# Nanobody mutations at the interface with Aeromicrobium single-stranded DNA-binding protein

The starting design was a 125-residue nanobody that lay across several strands and adjoining loops of single-stranded DNA-binding protein from Aeromicrobium. All structures and changes in binding described here were predicted, and none was measured.

Target sequence: MFTSTVTIEGRLAQAPQVFDNLTELVVLTNRRTQDTESGEWSNSDTTRYTVKTFKTLATRASDLQSGEKVIVTGAIITETWTDQTTQEPRYKQVLFADAIGRSV

Starting nanobody: QVQLVESGGGSVQAGGSLRLSCAASGTTFSIFTMGWFRQAPGKEREGVAALITRFDVPYYADSVKGRFTVSLDNAKNTVYLQMNSLKPEDTALYYCAAANGVRRGFERYGNYDYWGQGTQVTVSA

The predicted pose of the binder on its target:
């Protein structure tokens, strides 16, 4: 199997959503940029990741809270389906987590 | 495109066992969930079991936990449903289903993109 393995660091945008077969997280990542003149930091290049967790990881992930800083390692998967109403193909990239840690 | 073909259905007495097979063909490397559903006459189609193929993670409806086991043979692209301690209420048309992702709720039939034609299981008292 060929997959894209990634590591991201970011914060939960919301509380975990728990379902019977997975816990879903939304993790925001960004790049911090310092203004060379003022020295002030700002956020740029914010990316929103939908992270799906399974098995014992899903149970542990359900205890995370909105705003928590995490590091997630896993595979980027493109999920596809047919929209039942429009019959059009739909696509979504998601991160299937292998591991999650709190950042120190 | 994926095609699913079920086999292994039949008639059995209560307490007996059957093993259903679902052979997948086509672009099977993109399948992330395999599921089993059943529909008894006059009832809604219900989810029975599912397997997340990447992690080999099974899920079961409460009514079949401890009696049914879902498994995958990657070399044959075939998912199995081992059904033990069968009861008359397990009588139904059993369907194999597959999805190109892992959607919320393994038992929701709208989360699956590909379906087999079904195989009949009949359990007599």
């Amino acid at each position: 199997m060929f997959t894209s393995t990634v590591t991201i660091e970011g914060r939960l945008a919301q509380a975990p959503q728990v379902f019977d077969n997975l816990t879903e997280l939304v993790v925001l990542t960004n790049r911090r940029t310092q203004d060379t003149e003022s020295g002030e930091w700002s956020n740029s290049d914010t990316t929103r990741y939908t992270v799906k967790t399974f098995k014992t990881l899903a149970t542990r992930a359900s205890d995370l809270q909105s705003g928590e800083k995490v590091i997630v390692t896993g595979a980027i998967i493109t999920e596809t389906w047919t929209d039942q109403t429009t019959q059009e193909p739909r696509y979504k990239q998601v991160l299937f987590a292998d591991a999650i840690g709190r950042s120190v | 495109q994926v095609q699913l073909v079920e086999s292994g259905g039949g008639s059995v007495q209560a307490g007996g066992s059957l093993r259903l097979s679902c052979a997948a063909s086509g672009t099977t490397f993109s399948i992330f969930t395999m599921g089993w559903f059943r529909q008894a006459p006059g009832k809604e189609r219900e989810g029975v079991a599912a397997l997340i193929t990447r992690f080999d993670v099974p899920y079961y409806a409460d009514s079949v936990k401890g009696r049914f086991t879902v498994s995958l043979d990657n070399a044959k692209n075939t998912v199995y449903l081992q059904m033990n301690s069968l009861k008359p209420e397990d009588t139904a048309l059993y369907y194999c289903a597959a999805a190109n992702g892992v959607r919320r709720g393994f038992e929701r039939y709208g989360n699956y993109d590909y379906w087999g034609q079904g195989t009949q299981v009949t359990v007599s008292a």

Numbering runs sequentially along each chain and follows no antibody scheme. All mutations were in the nanobody.

The nanobody's Phe32 (CDR1), Ile52 and Phe55 (CDR2), and Val102 (CDR3) covered a hydrophobic patch formed by target Phe54, Ile77 and Phe96. CDR3 made backbone hydrogen bonds to target Lys52, Glu79 and Thr80, and both CDR2 and CDR3 reached target Asn21. Salt bridges linked nanobody Arg54 to target Asp98 and nanobody Arg104 to target Glu24.

## Glu107Tyr

Glu107Tyr probably made little difference to predicted binding. This CDR3 glutamate had held a negative charge near target Asp20, whereas the neutral tyrosine only grazed that residue. Removing the apparent repulsion brought no clear benefit, so the starting sequence remained the working design.

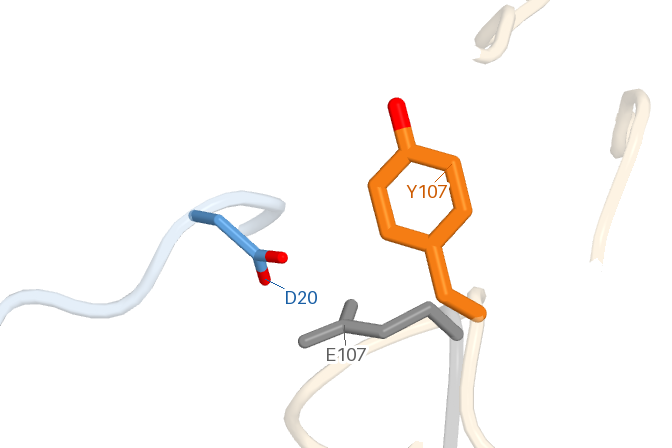
Glu107Tyr beside target Asp20, with the old side chain in gray, the new one in orange and the target in blue. These views use one predicted model apiece and draw its polar contacts as dashes; only those that persist from model to model count as bonds in the text.

## Gly101Ala

Gly101Ala improved predicted affinity for the target. The CDR3 glycine had scarcely reached target Glu79, and alanine's methyl group rested against it. Nanobody Val57 gained contact with target Asn21, and nanobody Tyr59 moved its hydrogen bond from that residue's backbone to the backbone of target Asp20. Nanobody Arg103 lost its hydrogen bond to target Asn21, and Arg104 lost its salt bridge.

Filling a small gap or stiffening the loop may have outweighed those losses. This variant became the working design.

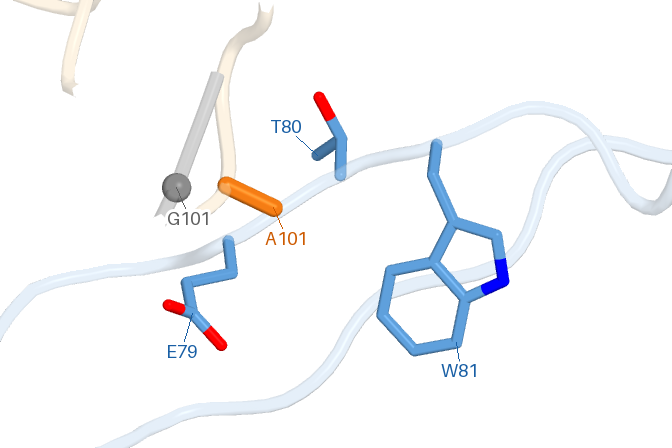
Gly101Ala with target Glu79, Thr80 and Trp81.

## Val57Phe

Swapped into the working design, Val57Phe severely impaired modelled binding. The CDR2 valine had lain against target Asn21 and Lys55. The variant could not be placed reliably on the target, so its contacts offered no explanation, although the ring may have lacked room among its existing neighbors. It was set aside.

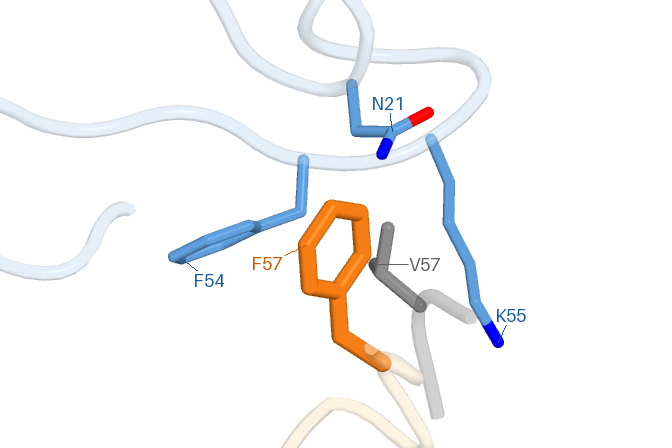
Val57Phe with target Asn21, Phe54 and Lys55.

## Phe29His and Val57Phe

The prediction for Phe29His with Val57Phe was much poorer binding. In CDR1, histidine kept the phenylalanine's contact with target Met1. Nanobody Phe57 touched target Asn21, Leu22 and Phe54, but no longer Lys55, and the nanobody shifted on the target.

Despite some new contacts, nanobody Phe32 and Arg54 both left target Phe96, and nanobody Tyr59 lost its hydrogen bond. Accommodating the ring may have disturbed the wider interface, though an effect of His29 could not be excluded. The pair was not kept.

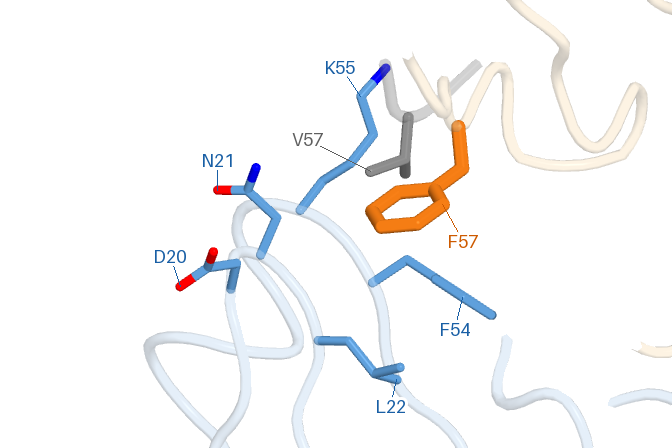
Val57Phe with target Asp20, Asn21, Leu22, Phe54 and Lys55.

## Ile52Val

There was reason to expect that Ile52Val left binding about as strong as before. Valine, one carbon smaller, still reached target Phe54 from CDR2, suggesting that either branched aliphatic side chain served here. The working design retained isoleucine.

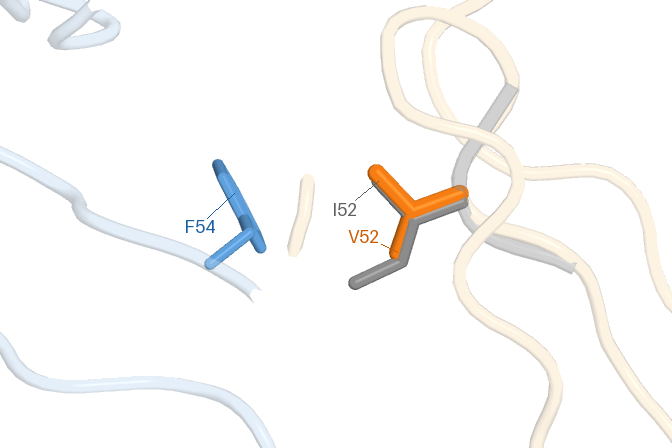
Ile52Val with target Phe54.

## Arg103Gly

Arg103Gly probably impaired binding, with a large predicted loss. The CDR3 arginine had rested on target Trp81, whereas glycine only brushed target Leu22. Nanobody Asn100 also lost its backbone pairing with target Thr80, and Val57 and Tyr59 in CDR2 each lost an interaction with the target's Asp20–Asn21 loop. Removing a long side chain from the indole surface while freeing the backbone may have loosened CDR3. Arginine stayed.

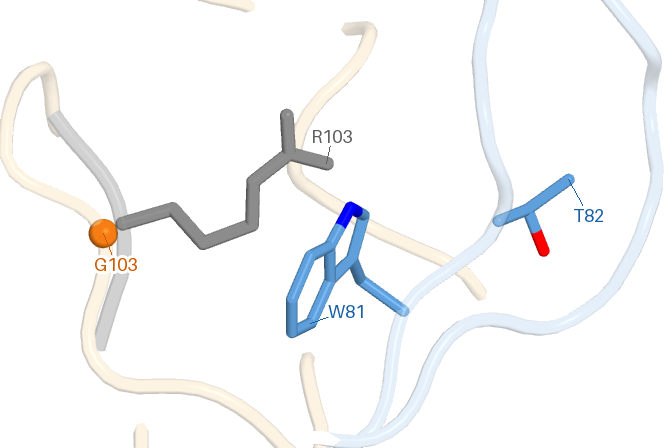
Arg103Gly with target Trp81 and Thr82.

## Thr53Pro, Val57Phe and Tyr59Ile

Together, Thr53Pro, Val57Phe and Tyr59Ile raised predicted affinity. Within CDR2, Phe57 kept valine's contacts with target Asn21 and Lys55 and added target Phe54. Ile59 gave up tyrosine's interactions with target Asp20 but stayed against Asn21, and position 53 had no lasting target contact before or after. In CDR3, the backbones of Arg103 and Gly105 gained hydrogen bonds to target Asn21, while Glu107 came close to target Asp20 again.

Phe57 had fared poorly with Thr53 and Tyr59 in place. A smaller residue at 59 may have made room for it, or proline may have reshaped the loop, but no variant separated these effects. All three mutations entered the working design.

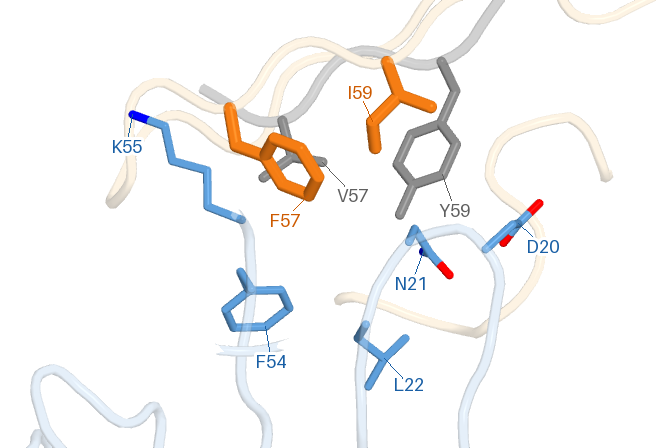
Val57Phe and Tyr59Ile with target Asp20, Asn21, Leu22, Phe54 and Lys55.

## Phe55Tyr, Gly105Pro and Gly110Lys

Introduced into the working design, Phe55Tyr, Gly105Pro and Gly110Lys sharply reduced computed binding. Nanobody Phe55 had touched target Phe54 and Phe96, and the CDR3 glycines had made backbone hydrogen bonds to target Asn21 and Gln84, respectively. No dependable complex emerged for the variant. Proline lacks a backbone NH, and replacing either glycine restricts loop shape, so CDR3 may have been distorted. The combination was dropped.

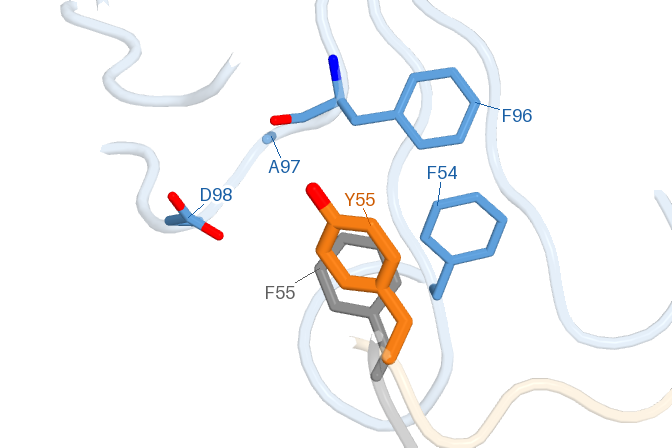
Phe55Tyr with target Phe54, Phe96, Ala97 and Asp98.

## Ile52Phe

Modelling of Ile52Phe gave greatly impaired binding. Isoleucine had touched target Phe54, but the larger ring met target Asn21 instead. CDR3 gained interactions with target Thr80 and Trp81 and lost hydrogen bonds to Thr82 and Gln84. Since valine had been tolerated, this position seemed to need a compact side chain that stayed on the hydrophobic patch. Isoleucine was retained.

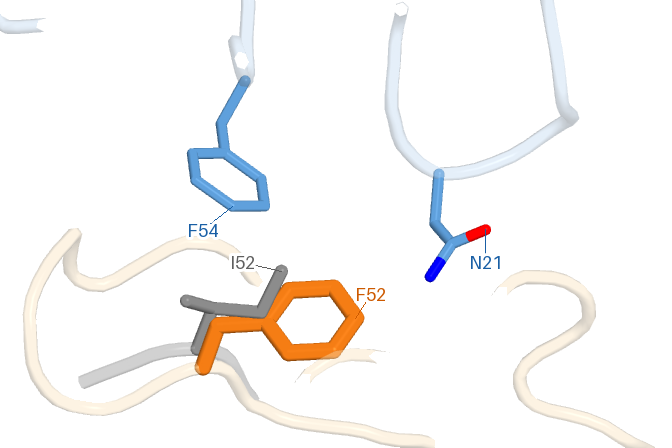
Ile52Phe with target Asn21 and Phe54.

## Phe55Tyr and Phe106Tyr

Phe55Tyr with Phe106Tyr gave reason to expect stronger binding. Nanobody Tyr55 preserved the ring contacts with target Phe54 and Phe96 and the backbone hydrogen bond to target Lys55, and added a hydrogen bond to target Asp98. In CDR3, Tyr106 settled against target Asp20 and Asn21, which phenylalanine had only skimmed. Nanobody Arg104 recovered its salt bridge with target Glu24 and gained a hydrogen bond to target Gln17.

The hydroxyls plausibly suited these polar surroundings, though neither mutation could be credited alone. The result also suggested that the glycine replacements were the likelier trouble in the earlier Tyr55 variant. Both tyrosines joined the working design.

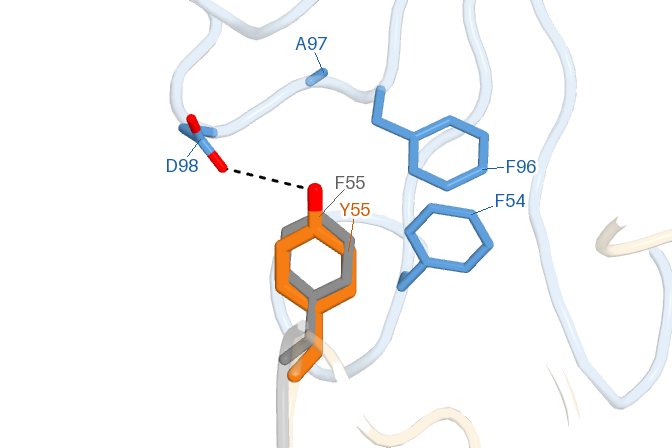
Phe55Tyr with target Phe54, Phe96, Ala97 and Asp98.

## Arg103Tyr

Arg103Tyr probably weakened binding a great deal, according to the prediction. Arginine had lain against target Trp81 while its backbone bonded to target Asn21, and the tyrosine variant found no convincing placement. With glycine also unfavorable, arginine's long, flexible, cationic side chain appeared particularly suited to the tryptophan. It was kept.

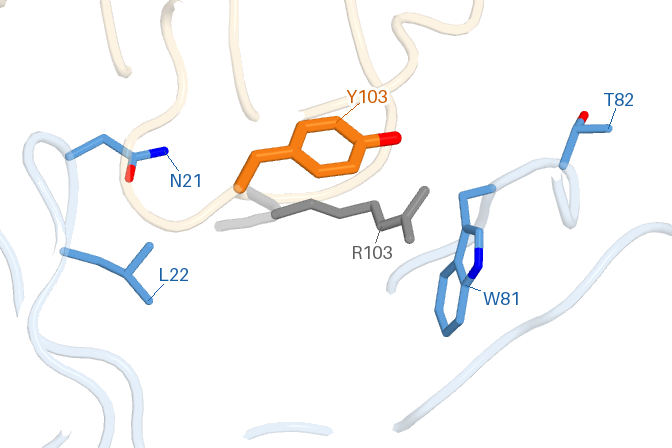
Arg103Tyr laid onto the earlier design's pose, with target Asn21, Leu22, Trp81 and Thr82.

## Phe57Tyr, Asn100Asp and Tyr106Ser

Phe57Tyr, Asn100Asp and Tyr106Ser together lowered predicted affinity steeply. The nanobody's rings at 57 and 106 had both touched target Asn21, and its Asn100 had paired backbones with target Thr80. The new arrangement was too uncertain to interpret. Serine removed a broad contact surface and aspartate brought negative charge toward the strand carrying target Glu79, but the cause remained unresolved. None was adopted.

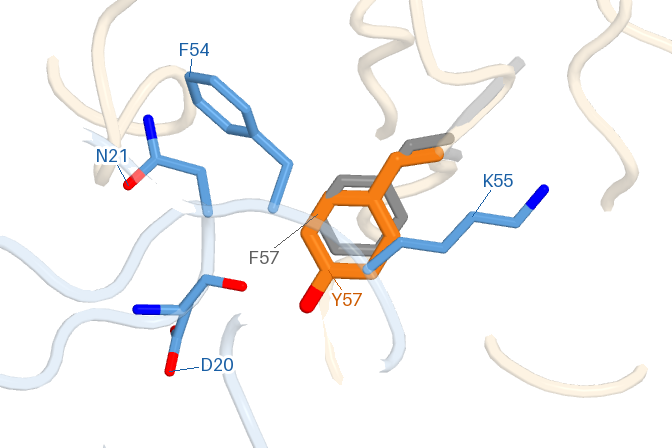
Phe57Tyr superimposed on the earlier design's pose, with target Asp20, Asn21, Phe54 and Lys55.

## Arg54Leu, Asn100His and Tyr106Leu

Placed in the working design, Arg54Leu, Asn100His and Tyr106Leu greatly impaired predicted binding. Nanobody Arg54 had leaned on target Phe96, Asn100 had bonded to target Thr80, and Tyr106 had covered target Asp20 and Asn21. Without a trustworthy bound structure, contacts could not explain the loss. Positions 100 and 106 had again changed together, leaving their separate roles unclear. The variant was discarded.

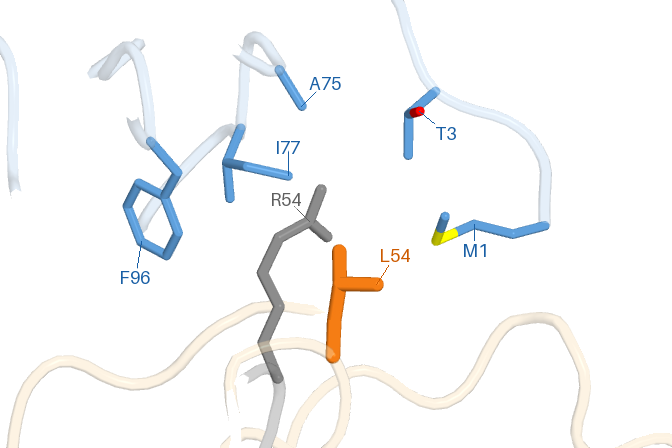
Arg54Leu with target Met1, Thr3, Ala75, Ile77 and Phe96.

## Asp56Thr and Ala101Asp

The computed result for Asp56Thr with Ala101Asp was far weaker binding. Nanobody Asp56 had made a backbone hydrogen bond to target Lys55, and Ala101 had fitted against target Glu79. The variant's position on the target was uncertain. A carboxylate facing that glutamate would plausibly be repelled, although the CDR2 mutation could also have contributed. Neither was carried forward.

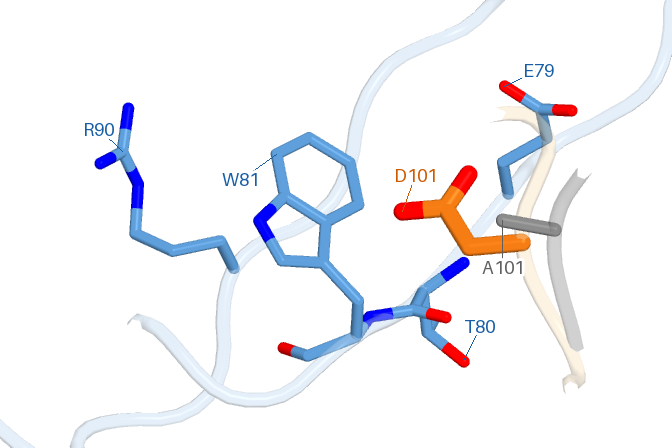
Ala101Asp overlaid on the earlier design's pose, with target Glu79, Thr80, Trp81 and Arg90.

## Tyr55Lys, Asp56Glu and Arg104Leu

There was reason to expect that Tyr55Lys, Asp56Glu and Arg104Leu made binding much weaker. Lysine removed the ring that had spanned target Phe54 and Phe96, and leucine could not reproduce arginine's polar interactions with target Gln17 and Glu24. Glutamate preserved the charge at 56. Either of the first two losses could have mattered, but no reliable complex was obtained. The working design was unchanged.

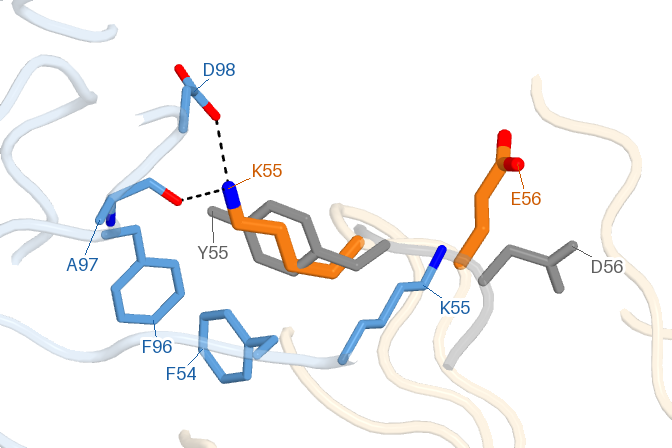
Tyr55Lys and Asp56Glu with target Phe54, Lys55, Phe96, Ala97 and Asp98.

## Phe29Glu, Phe32Val and Asp113Gly

Phe29Glu, Phe32Val and Asp113Gly probably impaired binding, and the computed drop was large. In CDR1, Glu29 still touched target Met1, while Val32 kept target Phe96 but lost Ile77. In CDR3, glycine gave up aspartate's contact with target Trp81 and its hydrogen bonding to Thr82.

Nanobody Arg54 regained its salt bridge and Asn100 its extra bond to target Thr80, but the nanobody's Tyr55, Asp56 and Arg103 lost hydrogen bonds. Reduced contact from both mutated loops may have been responsible. The variant was rejected.

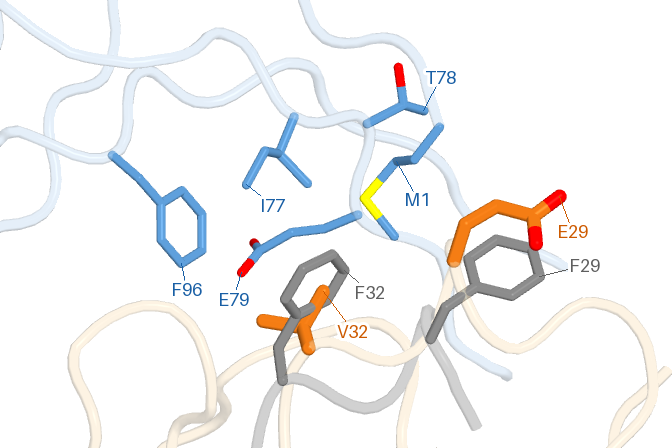
Phe32Val and Phe29Glu with target Met1, Ile77, Thr78, Glu79 and Phe96.

## Phe57Leu

Phe57Leu greatly weakened predicted affinity. Leucine still touched target Phe54 and Lys55 but no longer reached Asn21. Hydrogen bonds from nanobody Tyr55, Asp56 and Arg103 to target Asp98, Lys55 and Asn21, respectively, disappeared, although nanobody Arg54 formed a salt bridge with target Asp98. In this version of CDR2, the full ring seemed necessary to bridge the two target loops. Phenylalanine stayed.

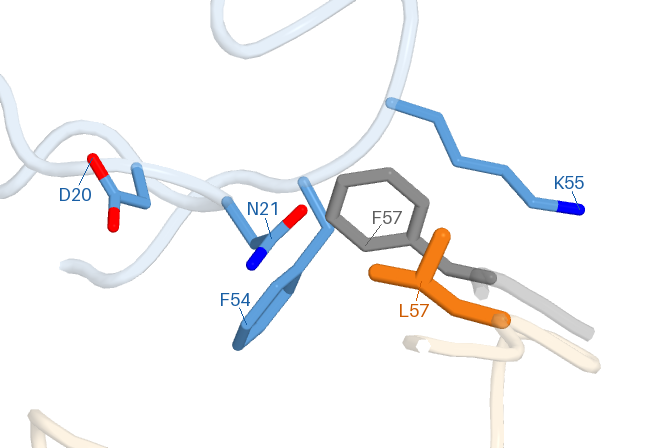
Phe57Leu with target Asp20, Asn21, Phe54 and Lys55.

## The resulting design

The best design overall carried Thr53Pro, Phe55Tyr, Val57Phe, Tyr59Ile, Gly101Ala and Phe106Tyr. It was predicted to bind far better than the starting nanobody, and its interface was modelled with confidence.

Final nanobody: QVQLVESGGGSVQAGGSLRLSCAASGTTFSIFTMGWFRQAPGKEREGVAALIPRYDFPIYADSVKGRFTVSLDNAKNTVYLQMNSLKPEDTALYYCAAANAVRRGYERYGNYDYWGQGTQVTVSA

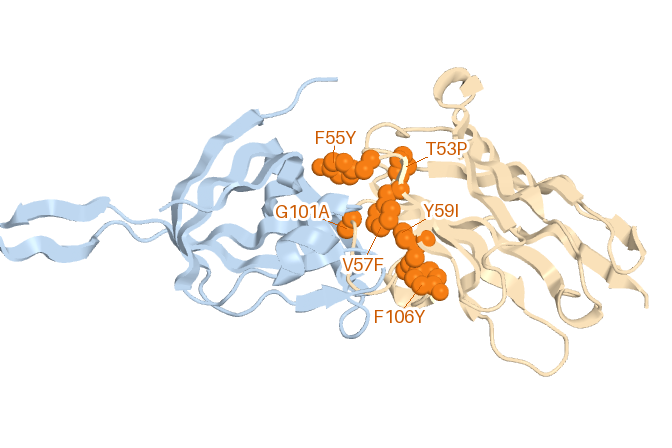
The whole final complex, with the target in pale blue, the nanobody in pale orange and side chains that differ from the start as orange spheres.

## What the predictions favored

The predictions favored hydrophobic cover for target Phe54, Ile77 and Phe96. The nanobody supplied it with rings at 32 and 55, valine at 102, and isoleucine or valine at 52. Tyrosines at 55 and 106 were favored as a pair, reaching target Asp98 and the Asp20–Asn21 loop. Phenylalanine at 57 linked target Asn21 to Phe54 and Lys55, but was favorable only alongside nanobody Pro53 and Ile59.

In CDR3, the preferred side chains were a small, neutral alanine at 101 against target Glu79 and an arginine at 103 against target Trp81. The favored interface also retained nanobody Arg104 at target Glu24, Asp113 at target Thr82, and backbone hydrogen bonds from nanobody Asn100, Gly105 and Gly110, though these positions were changed only in combinations.

The clearest things to avoid were phenylalanine at 52, glycine or tyrosine at 103, phenylalanine at 57 in the otherwise original CDR2, and leucine at 57 in the remodelled one. Combined mutations also argued, less directly, against placing an acid opposite target Glu79, replacing the contacting CDR3 glycines, or removing the interface's aromatic rings.